# Substitutions in a nanobody against horse CD2

How does a binder grip a surface where greasy side chains, polar strand backbone and acidic loops lie side by side? Covering nonpolar atoms is favorable, but any polar group stripped of water needs a new partner. This is the problem posed by a site on the Ig-like V-type domain of horse T-cell surface antigen CD2.

Target sequence: KKNITILGALERDINLDIPAFQMSEHVEDIQWSKGKTKIAKFKNGSMTFQKDKTYEVLKNGTLKIKHLERIHEGTYKVDAYDSDGKNVLEETFHLSLLE

Starting nanobody: QVQLQESGGGLVQAGGSLRLSCAASGSSISTYIVGWYRQAPGKEREFVAAILPDGSTYYADSVKGRFTISRDNAKNTVYLQMNSLKPEDTAVYYCAVFDGSTYYLVYWGQGTQVTVSS

Predicted complex (target, then binder):
């Protein structure tokens, strides 16, 4: 069970930091999703997919969400894969917004 | 490290009041954000109220004007005063502690049942 709850504030930025995670040469892909929608994909140190400019994956795998709006509240999931295609990390974030 | 014990739940008639307490142990809550969430049967757990270390308070729209969150650092306890209760407030209420710097959840309480009858 890897459920993380985090609070954010409207009109501010937030980082969804992956706990105890270190980006390494063994991690090849990182995928972030909101609900069922893919929002960003990061491969070999570069972002290869970005649903829109509000979502940015930082070099350490962190998802940054810029200028929070009510539509950003909800559940986010990160999956990381090694070079063999093995899922080496799966975390779920529940973002609640302070009004 | 920090542990939470909720109390004060129960059965109350619509229009009535209840006061929930969230007593913390293991660490002082003075630097934490403390929140209340609730979960009705078949629904996801939803935010109710939070109090920040600086004393700022936040409420879900559905409870504004009826619920008041407060903190007593000397007793290491957070309270949720619930007035003008409605049947739709029926839920298990959970207190939660968030790191005051990172805003990440640290610990969920075990929950206390609130039932509002018509």
């Amino acid at each position: 069970k890897k459920n993380i709850t985090i609070l954010g504030a409207l009109e501010r930025d937030i980082n969804l930091d992956i706990p105890a995670f270190q980006m390494s040469e063994h991690v090849e892909d990182i995928q972030w999703s909101k609900g069922k929608t893919k929002i960003a994909k990061f491969k070999n140190g570069s972002m290869t997919f970005q649903k829109d400019k509000t979502y940015e994956v930082l070099k350490n795998g962190t998802l940054k969400i810029k200028h929070l709006e009510r539509i950003h509240e909800g559940t986010y999931k990160v999956d990381a894969y090694d070079s063999d295609g093995k899922n080496v990390l799966e975390e779920t974030f529940h973002l609640s917004l302070l009004e | 490290q920090v542990q939470l014990q909720e109390s004060g739940g129960g059965l109350v008639q619509a229009g009535g009041s209840l006061r929930l307490s969230c007593a913390a142990s293991g660490s002082s809550i003075s630097t934490y954000i403390v929140g209340w969430y609730r979960q009705a049967p078949g629904k996801e757990r939803e935010f109710v109220a939070a109090i920040l270390p600086d004393g700022s308070t936040y409420y879900a729209d559905s409870v504004k004007g009826r619920f008041t969150i407060s903190r007593d650092n000397a007793k290491n306890t957070v309270y949720l005063q619930m007035n003008s209760l409605k049947p739709e407030d029926t839920a298990v209420y959970y207190c939660a502690v968030f790191d005051g710097s990172t805003y990440y959840l640290v610990y969920w309480g075990q929950g206390t049942q609130v039932t509002v009858s018509s």

Nothing here is measured in an assay; all structures and effects on binding are a model's predictions. Numbering is sequential along each chain, not by an antibody scheme. Target residues are marked CD2, and all others belong to the nanobody.

At the start, CDR3 residues Y103 and L105 pair their backbones with CD2 L7 and T5, while framework F47 and CDR2 Y58 cover CD2 L98. Each variant is built from the best design so far and compared with it.

## F98→L

What does a smaller hydrophobic residue do at this CDR3 position?

Result: F98→L is predicted to weaken binding and is dropped. F98 rests against CD2 T5 and L7. The variant cannot be placed reliably on the target, so its contacts are unknown, but leucine may cover these residues less well than a flat ring.

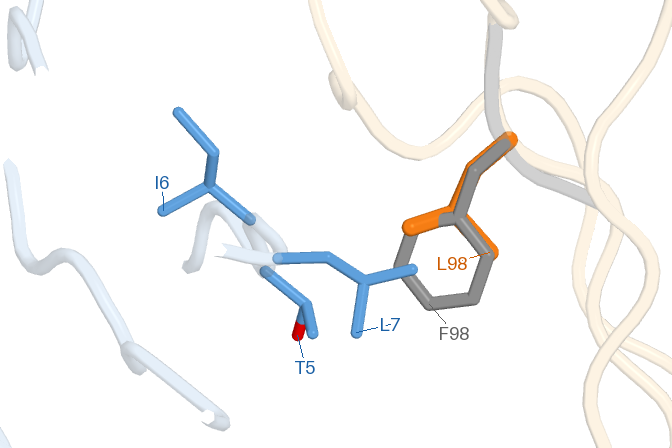
F98→L laid onto the earlier pose near CD2 T5 and L7, with the old side chain gray, the new one orange and target residues blue. These views use one predicted model apiece and draw its polar contacts as dashes; the discussion ignores those that don't recur across predictions.

## L52→V and Y59→R

How does CDR2 respond to a shorter side chain and an added positive charge?

Result: The pair underperforms in silico and is set aside. L52 only grazes CD2 L98, and Y59 has no consistent target contact. The variant's binding geometry is uncertain, and these sparse contacts do not explain the loss.

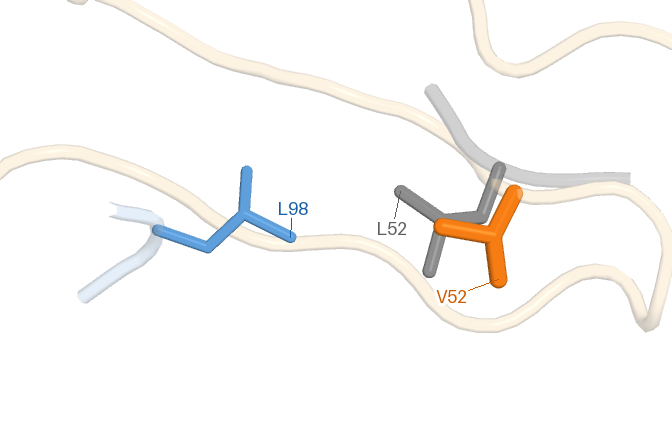
L52→V beside CD2 L98.

## Y104→H

Can histidine stand in for this CDR3 tyrosine?

Result: Predicted affinity falls with Y104→H, so tyrosine stays. Y104 lies against CD2 I4, I6 and D17 and hydrogen-bonds to the backbone of CD2 D17. No dependable complex emerges for histidine, whose shorter, more polar ring plausibly cannot both cover the isoleucines and reach that backbone.

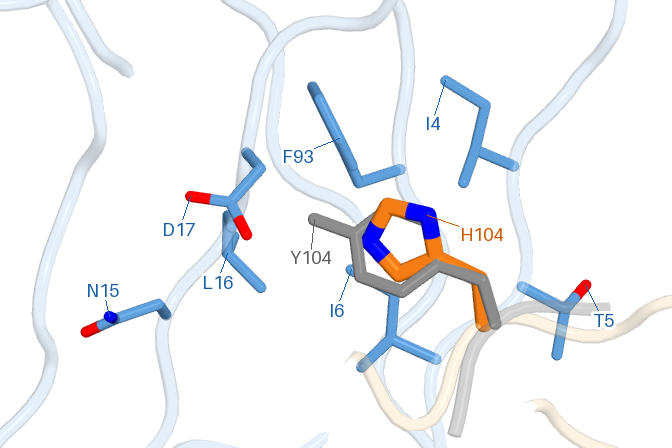
Y104→H among CD2 I4, I6, D17 and F93.

## Y59→M

What follows when a flexible chain replaces this CDR2 ring?

Result: Y59→M leaves predicted affinity about the same and is not adopted. Neither residue steadily touches CD2, which fits a position contributing little to the interface.

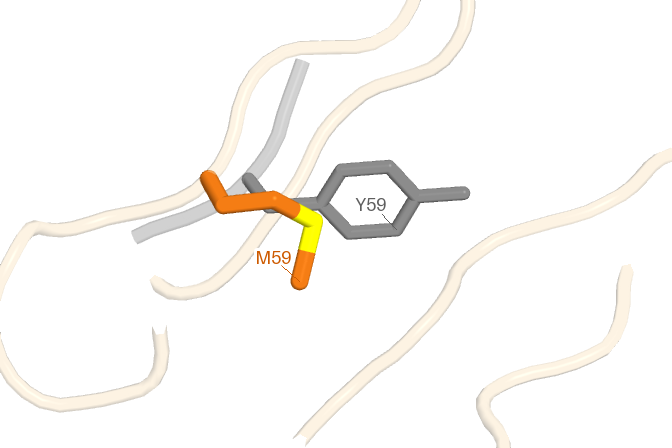
Y59→M, with no CD2 residue close enough to draw.

## I33→F

How does a larger hydrophobic residue fare in CDR1?

Result: I33→F is predicted to weaken binding, and isoleucine remains. I33 contacts CD2 L7, as do F98 and Y103. Another ring might crowd this cluster, although the variant's placement is too uncertain to show it.

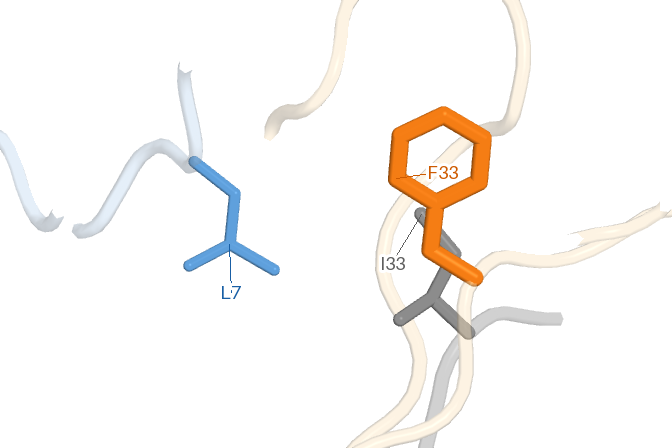
I33→F next to CD2 L7.

## Y58→L and T102→F

What if CDR2 loses a ring while CDR3 gains one?

Result: Predicted affinity falls, and neither substitution is kept. Y58 leans on CD2 L98 and E99, whereas T102 just brushes CD2 I6. With no trustworthy structure for the variant, lost packing at 58 cannot be distinguished from unwanted bulk at 102.

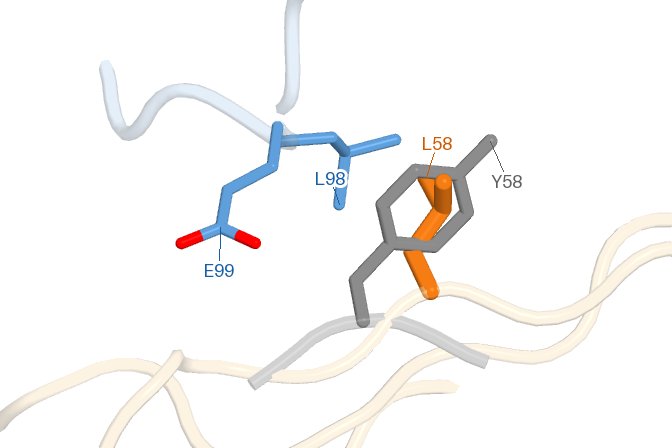
Y58→L near CD2 L98 and E99.

## L52→V and F98→Y

What comes of shortening residue 52 and adding a hydroxyl to the ring at 98?

Result: This combination underperforms in silico and is discarded. Its docking is unresolved. The hydroxyl might be buried without a partner where F98 meets CD2 T5 and L7, but valine, replacing a marginal contact with CD2 L98, could also be responsible.

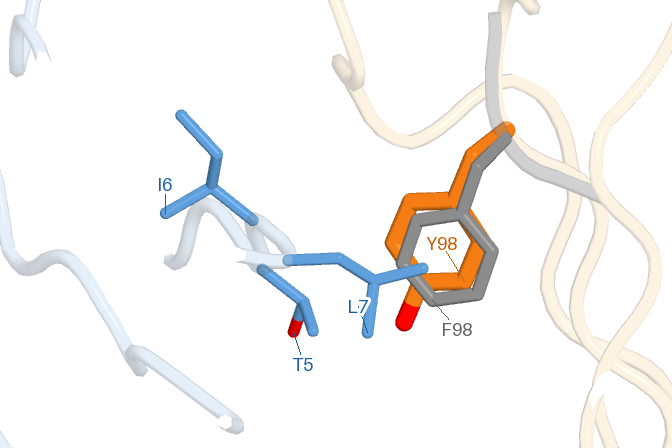
F98→Y superimposed on the earlier pose by CD2 T5, I6 and L7.

## Y58→H

Can histidine stand in for this CDR2 tyrosine?

Result: Y58→H is predicted to strengthen binding greatly, giving a new best design so far. Tyrosine contacts CD2 L98 and E99, while histidine keeps only the leucine contact. The contacts alone do not explain the gain. Perhaps a compact polar ring covers the leucine while leaving the acidic CD2 E99 better exposed to water.

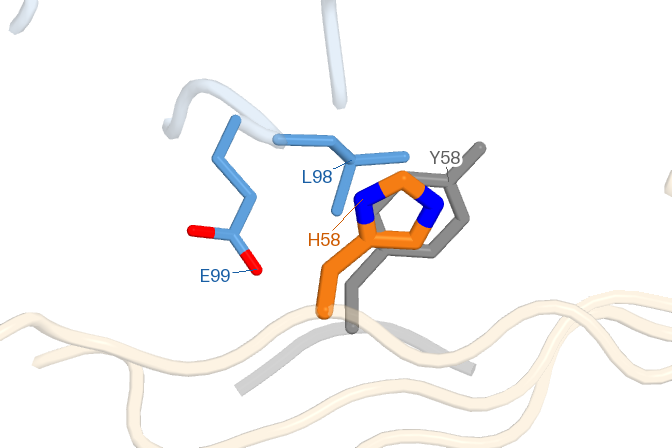
Y58→H alongside CD2 L98 and E99.

## T57→S, Y103→L and L105→D

With H58 in place, what do two smaller side chains and a new acid do?

Result: Predicted affinity rises, and all three substitutions are carried forward. D105 preserves the backbone pairing and packing with CD2 T5 and adds a hydrogen bond to that residue's backbone. It also gains a salt bridge and, through its own backbone, a hydrogen bond with CD2 K1. L103 retains tyrosine's backbone pairing and packing with CD2 L7, while S57 loses a faint contact with CD2 E99.

Elsewhere, Y37 settles against CD2 T5 and I33 eases away from CD2 L7. The polar contacts of D105 are a plausible source of the gain, but no variant isolates them.

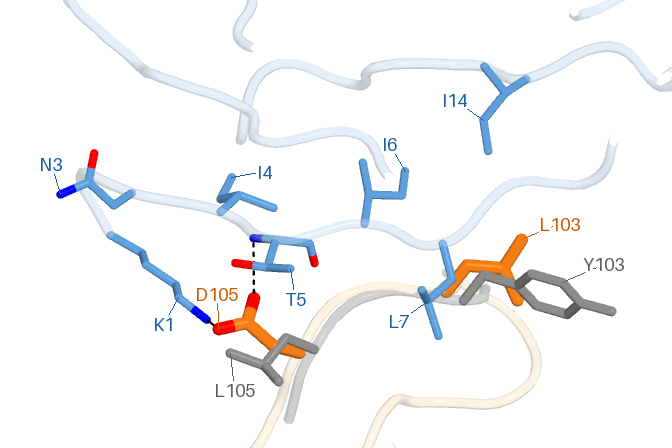
Y103→L and L105→D along CD2 K1, T5, I6 and L7.

## T102→N and Y104→F

What happens when neighboring CDR3 residues both give up their hydroxyls?

Result: Predicted affinity falls sharply, and the pair is rejected. Phenylalanine could still cover CD2 I4 and I6 but cannot make tyrosine's hydrogen bond to the CD2 D17 backbone. The model finds no convincing arrangement, and replacing T102, at the fringe of CD2 I6, may matter too.

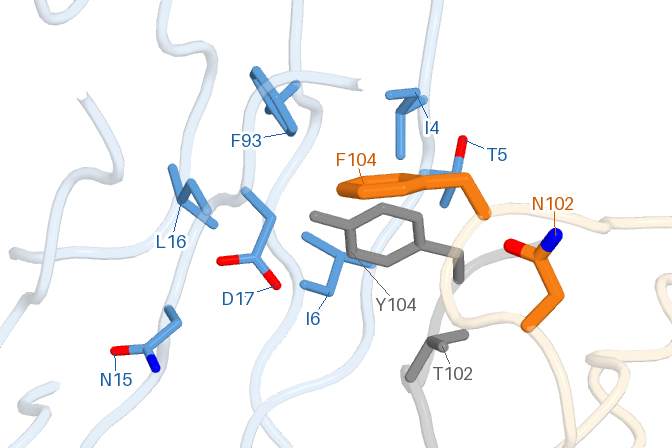
Y104→F and T102→N laid onto the earlier pose near CD2 I4, I6 and D17.

## T102→S

Does the methyl group of this threonine matter?

Result: T102→S performs about equally in silico, so threonine stays. Both residues only skim CD2 I6, suggesting that the methyl group adds little.

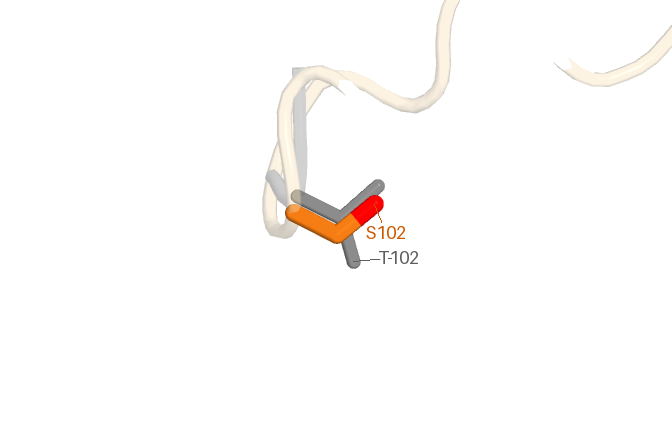
T102→S, with no target residue near enough to show.

## T102→A

How does alanine fare at the same position?

Result: T102→A is predicted to weaken binding greatly and is dropped. Its bound position is uncertain, and threonine's slight contact with CD2 I6 does not explain so large a loss. Since serine is tolerated, a small side chain with a hydroxyl may help hold CDR3 in shape.

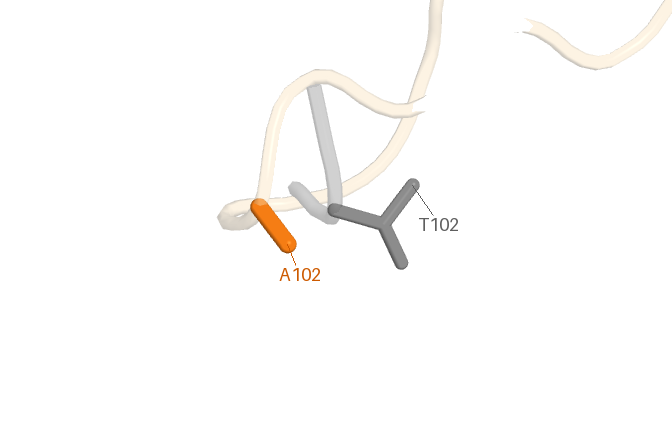
T102→A, with no CD2 residue within drawing distance.

## I33→L, F98→M and Y104→F

Are other hydrophobic residues interchangeable with these three?

Result: The variant underperforms by a wide margin in silico and is not kept. Beforehand, I33 grazes CD2 L7, F98 covers CD2 T5 and L7, and Y104 bonds to the CD2 D17 backbone. No reliable complex is obtained. Losing the ring at 98 or the hydroxyl at 104 may be costly, but the three effects cannot be separated.

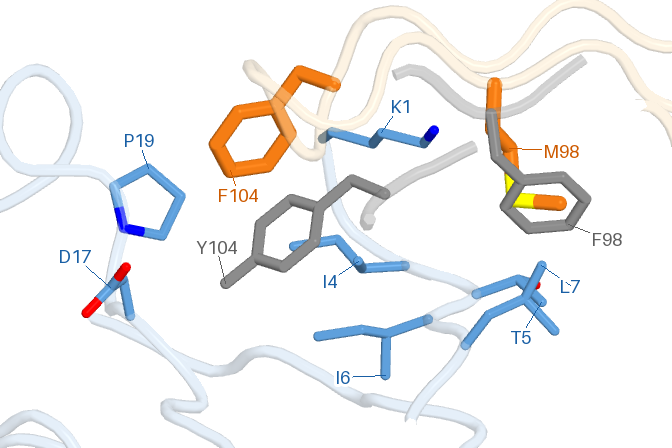
Y104→F and F98→M overlaid on the earlier pose with CD2 I4, T5, L7 and D17.

## L103→I

What does moving a side-chain branch closer to the backbone do?

Result: With L103→I, predicted affinity falls steeply, so leucine remains. L103 both touches CD2 L7 and pairs with its backbone. Isoleucine usually suits strands, but here its branched beta carbon may crowd the pairing. That is an inference, as the variant has no well-defined placement.

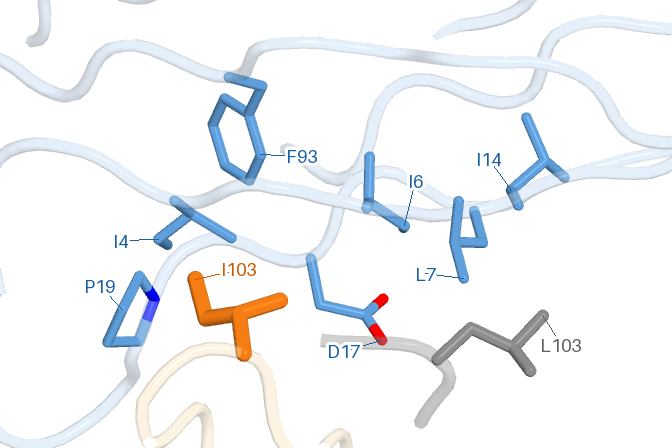
L103→I set onto the earlier pose near CD2 I6, L7 and I14.

## T102→Y and Y104→V

What if tyrosine sits at 102 and valine takes its place at 104?

Result: These substitutions are predicted to weaken binding greatly and are left behind. Valine offers less surface to CD2 I4 and I6 and no hydroxyl for CD2 D17, while tyrosine is much bulkier than T102. Either could contribute, and the new contacts are undetermined.

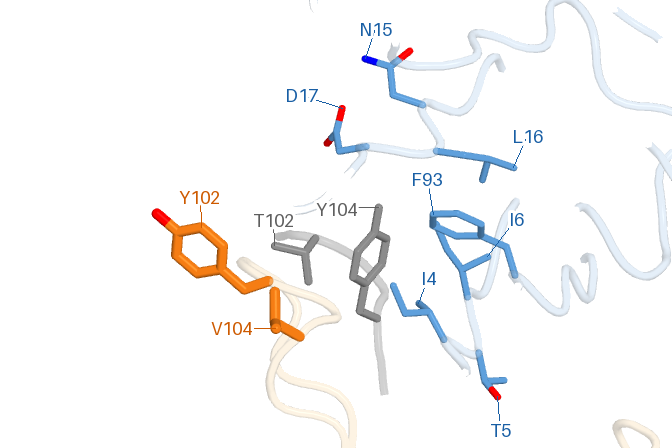
Y104→V and T102→Y mapped onto the earlier pose by CD2 I4, I6, D17 and F93.

## H58→R, F98→T and Y104→L

How does the interface respond when three rings become open chains?

Result: Predicted affinity falls far below that of the best design so far, which stands. H58 covers CD2 L98, F98 covers CD2 T5 and L7, and Y104 covers CD2 I4 and I6. The variant cannot be docked with confidence; it may lose packing in several places at once.

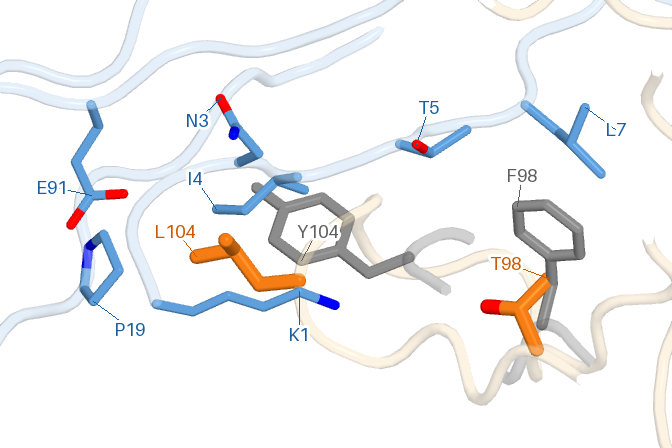
Y104→L and F98→T laid onto the earlier pose near CD2 I4, T5 and L7.

## F98→S and L103→M

What do a small polar residue and a flexible nonpolar one do in CDR3?

Result: The pair underperforms heavily in silico and is discarded. Both original residues press against CD2 L7, and F98 also meets CD2 T5. Serine probably leaves that patch uncovered, but the geometry is unsettled and methionine's share is unknown.

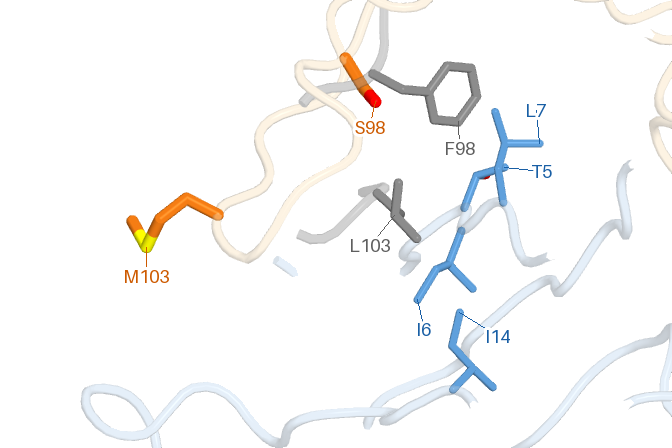
L103→M and F98→S superimposed on the earlier pose with CD2 T5, L7 and I14.

## L52→F and L103→N

What happens when one leucine becomes aromatic and another becomes an amide?

Result: The variant outperforms the best design so far in silico, and both substitutions are kept. F52 packs against CD2 L98, which leucine hardly reaches. N103 maintains the packing and backbone pairing with CD2 L7, and its amide adds a hydrogen bond to that backbone. Y104 also gains contact with CD2 F93. Better nonpolar coverage and the added bond may both help, though neither substitution is tested alone.

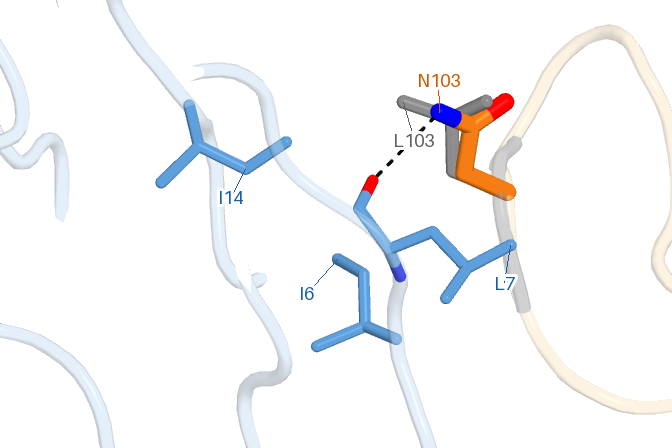
L103→N beside CD2 I6, L7 and I14.

## The resulting design

The overall best design: QVQLQESGGGLVQAGGSLRLSCAASGSSISTYIVGWYRQAPGKEREFVAAIFPDGSSHYADSVKGRFTISRDNAKNTVYLQMNSLKPEDTAVYYCAVFDGSTNYDVYWGQGTQVTVSS

It carries L52→F, T57→S, Y58→H, Y103→N (by way of leucine) and L105→D. It far outperforms the starting nanobody in silico, and its interface is modelled with confidence.

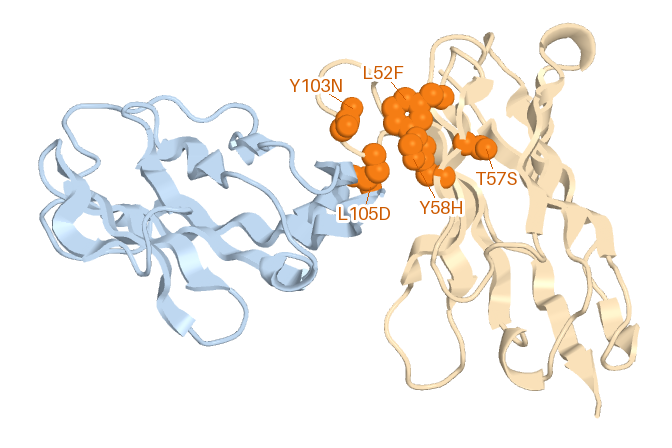
The final complex, with CD2 pale blue, the nanobody pale orange and side chains that differ from the start as orange spheres.

## What this target wants from a binder

The predictions favor a CDR3 that pairs its backbone with CD2 T5 and L7. Short polar side chains, N103 and D105, add hydrogen bonds to that same target backbone. The salt bridge to CD2 K1 is absent from the final interface, so it is a less dependable feature.

They also favor rings over the nonpolar patches: F98 on CD2 T5 and L7, and Y104 on CD2 I4, I6 and F93, with its hydroxyl reaching the CD2 D17 backbone. F47, F52 and H58 surround CD2 L98, and histidine at 58 is the only substitution shown to raise predicted affinity by itself. The framework contributes further, with Y37 and W108 against CD2 T5, Y37 hydrogen-bonded to CD2 S96, and K64 in a salt bridge with CD2 E99.

At 102, the predictions favor threonine or serine over alanine. They argue against leucine at 98, histidine at 104, isoleucine at 103 and phenylalanine at 33. Every variant replacing F98 or Y104 underperforms in silico, although most also change other positions, so both rings are best preserved.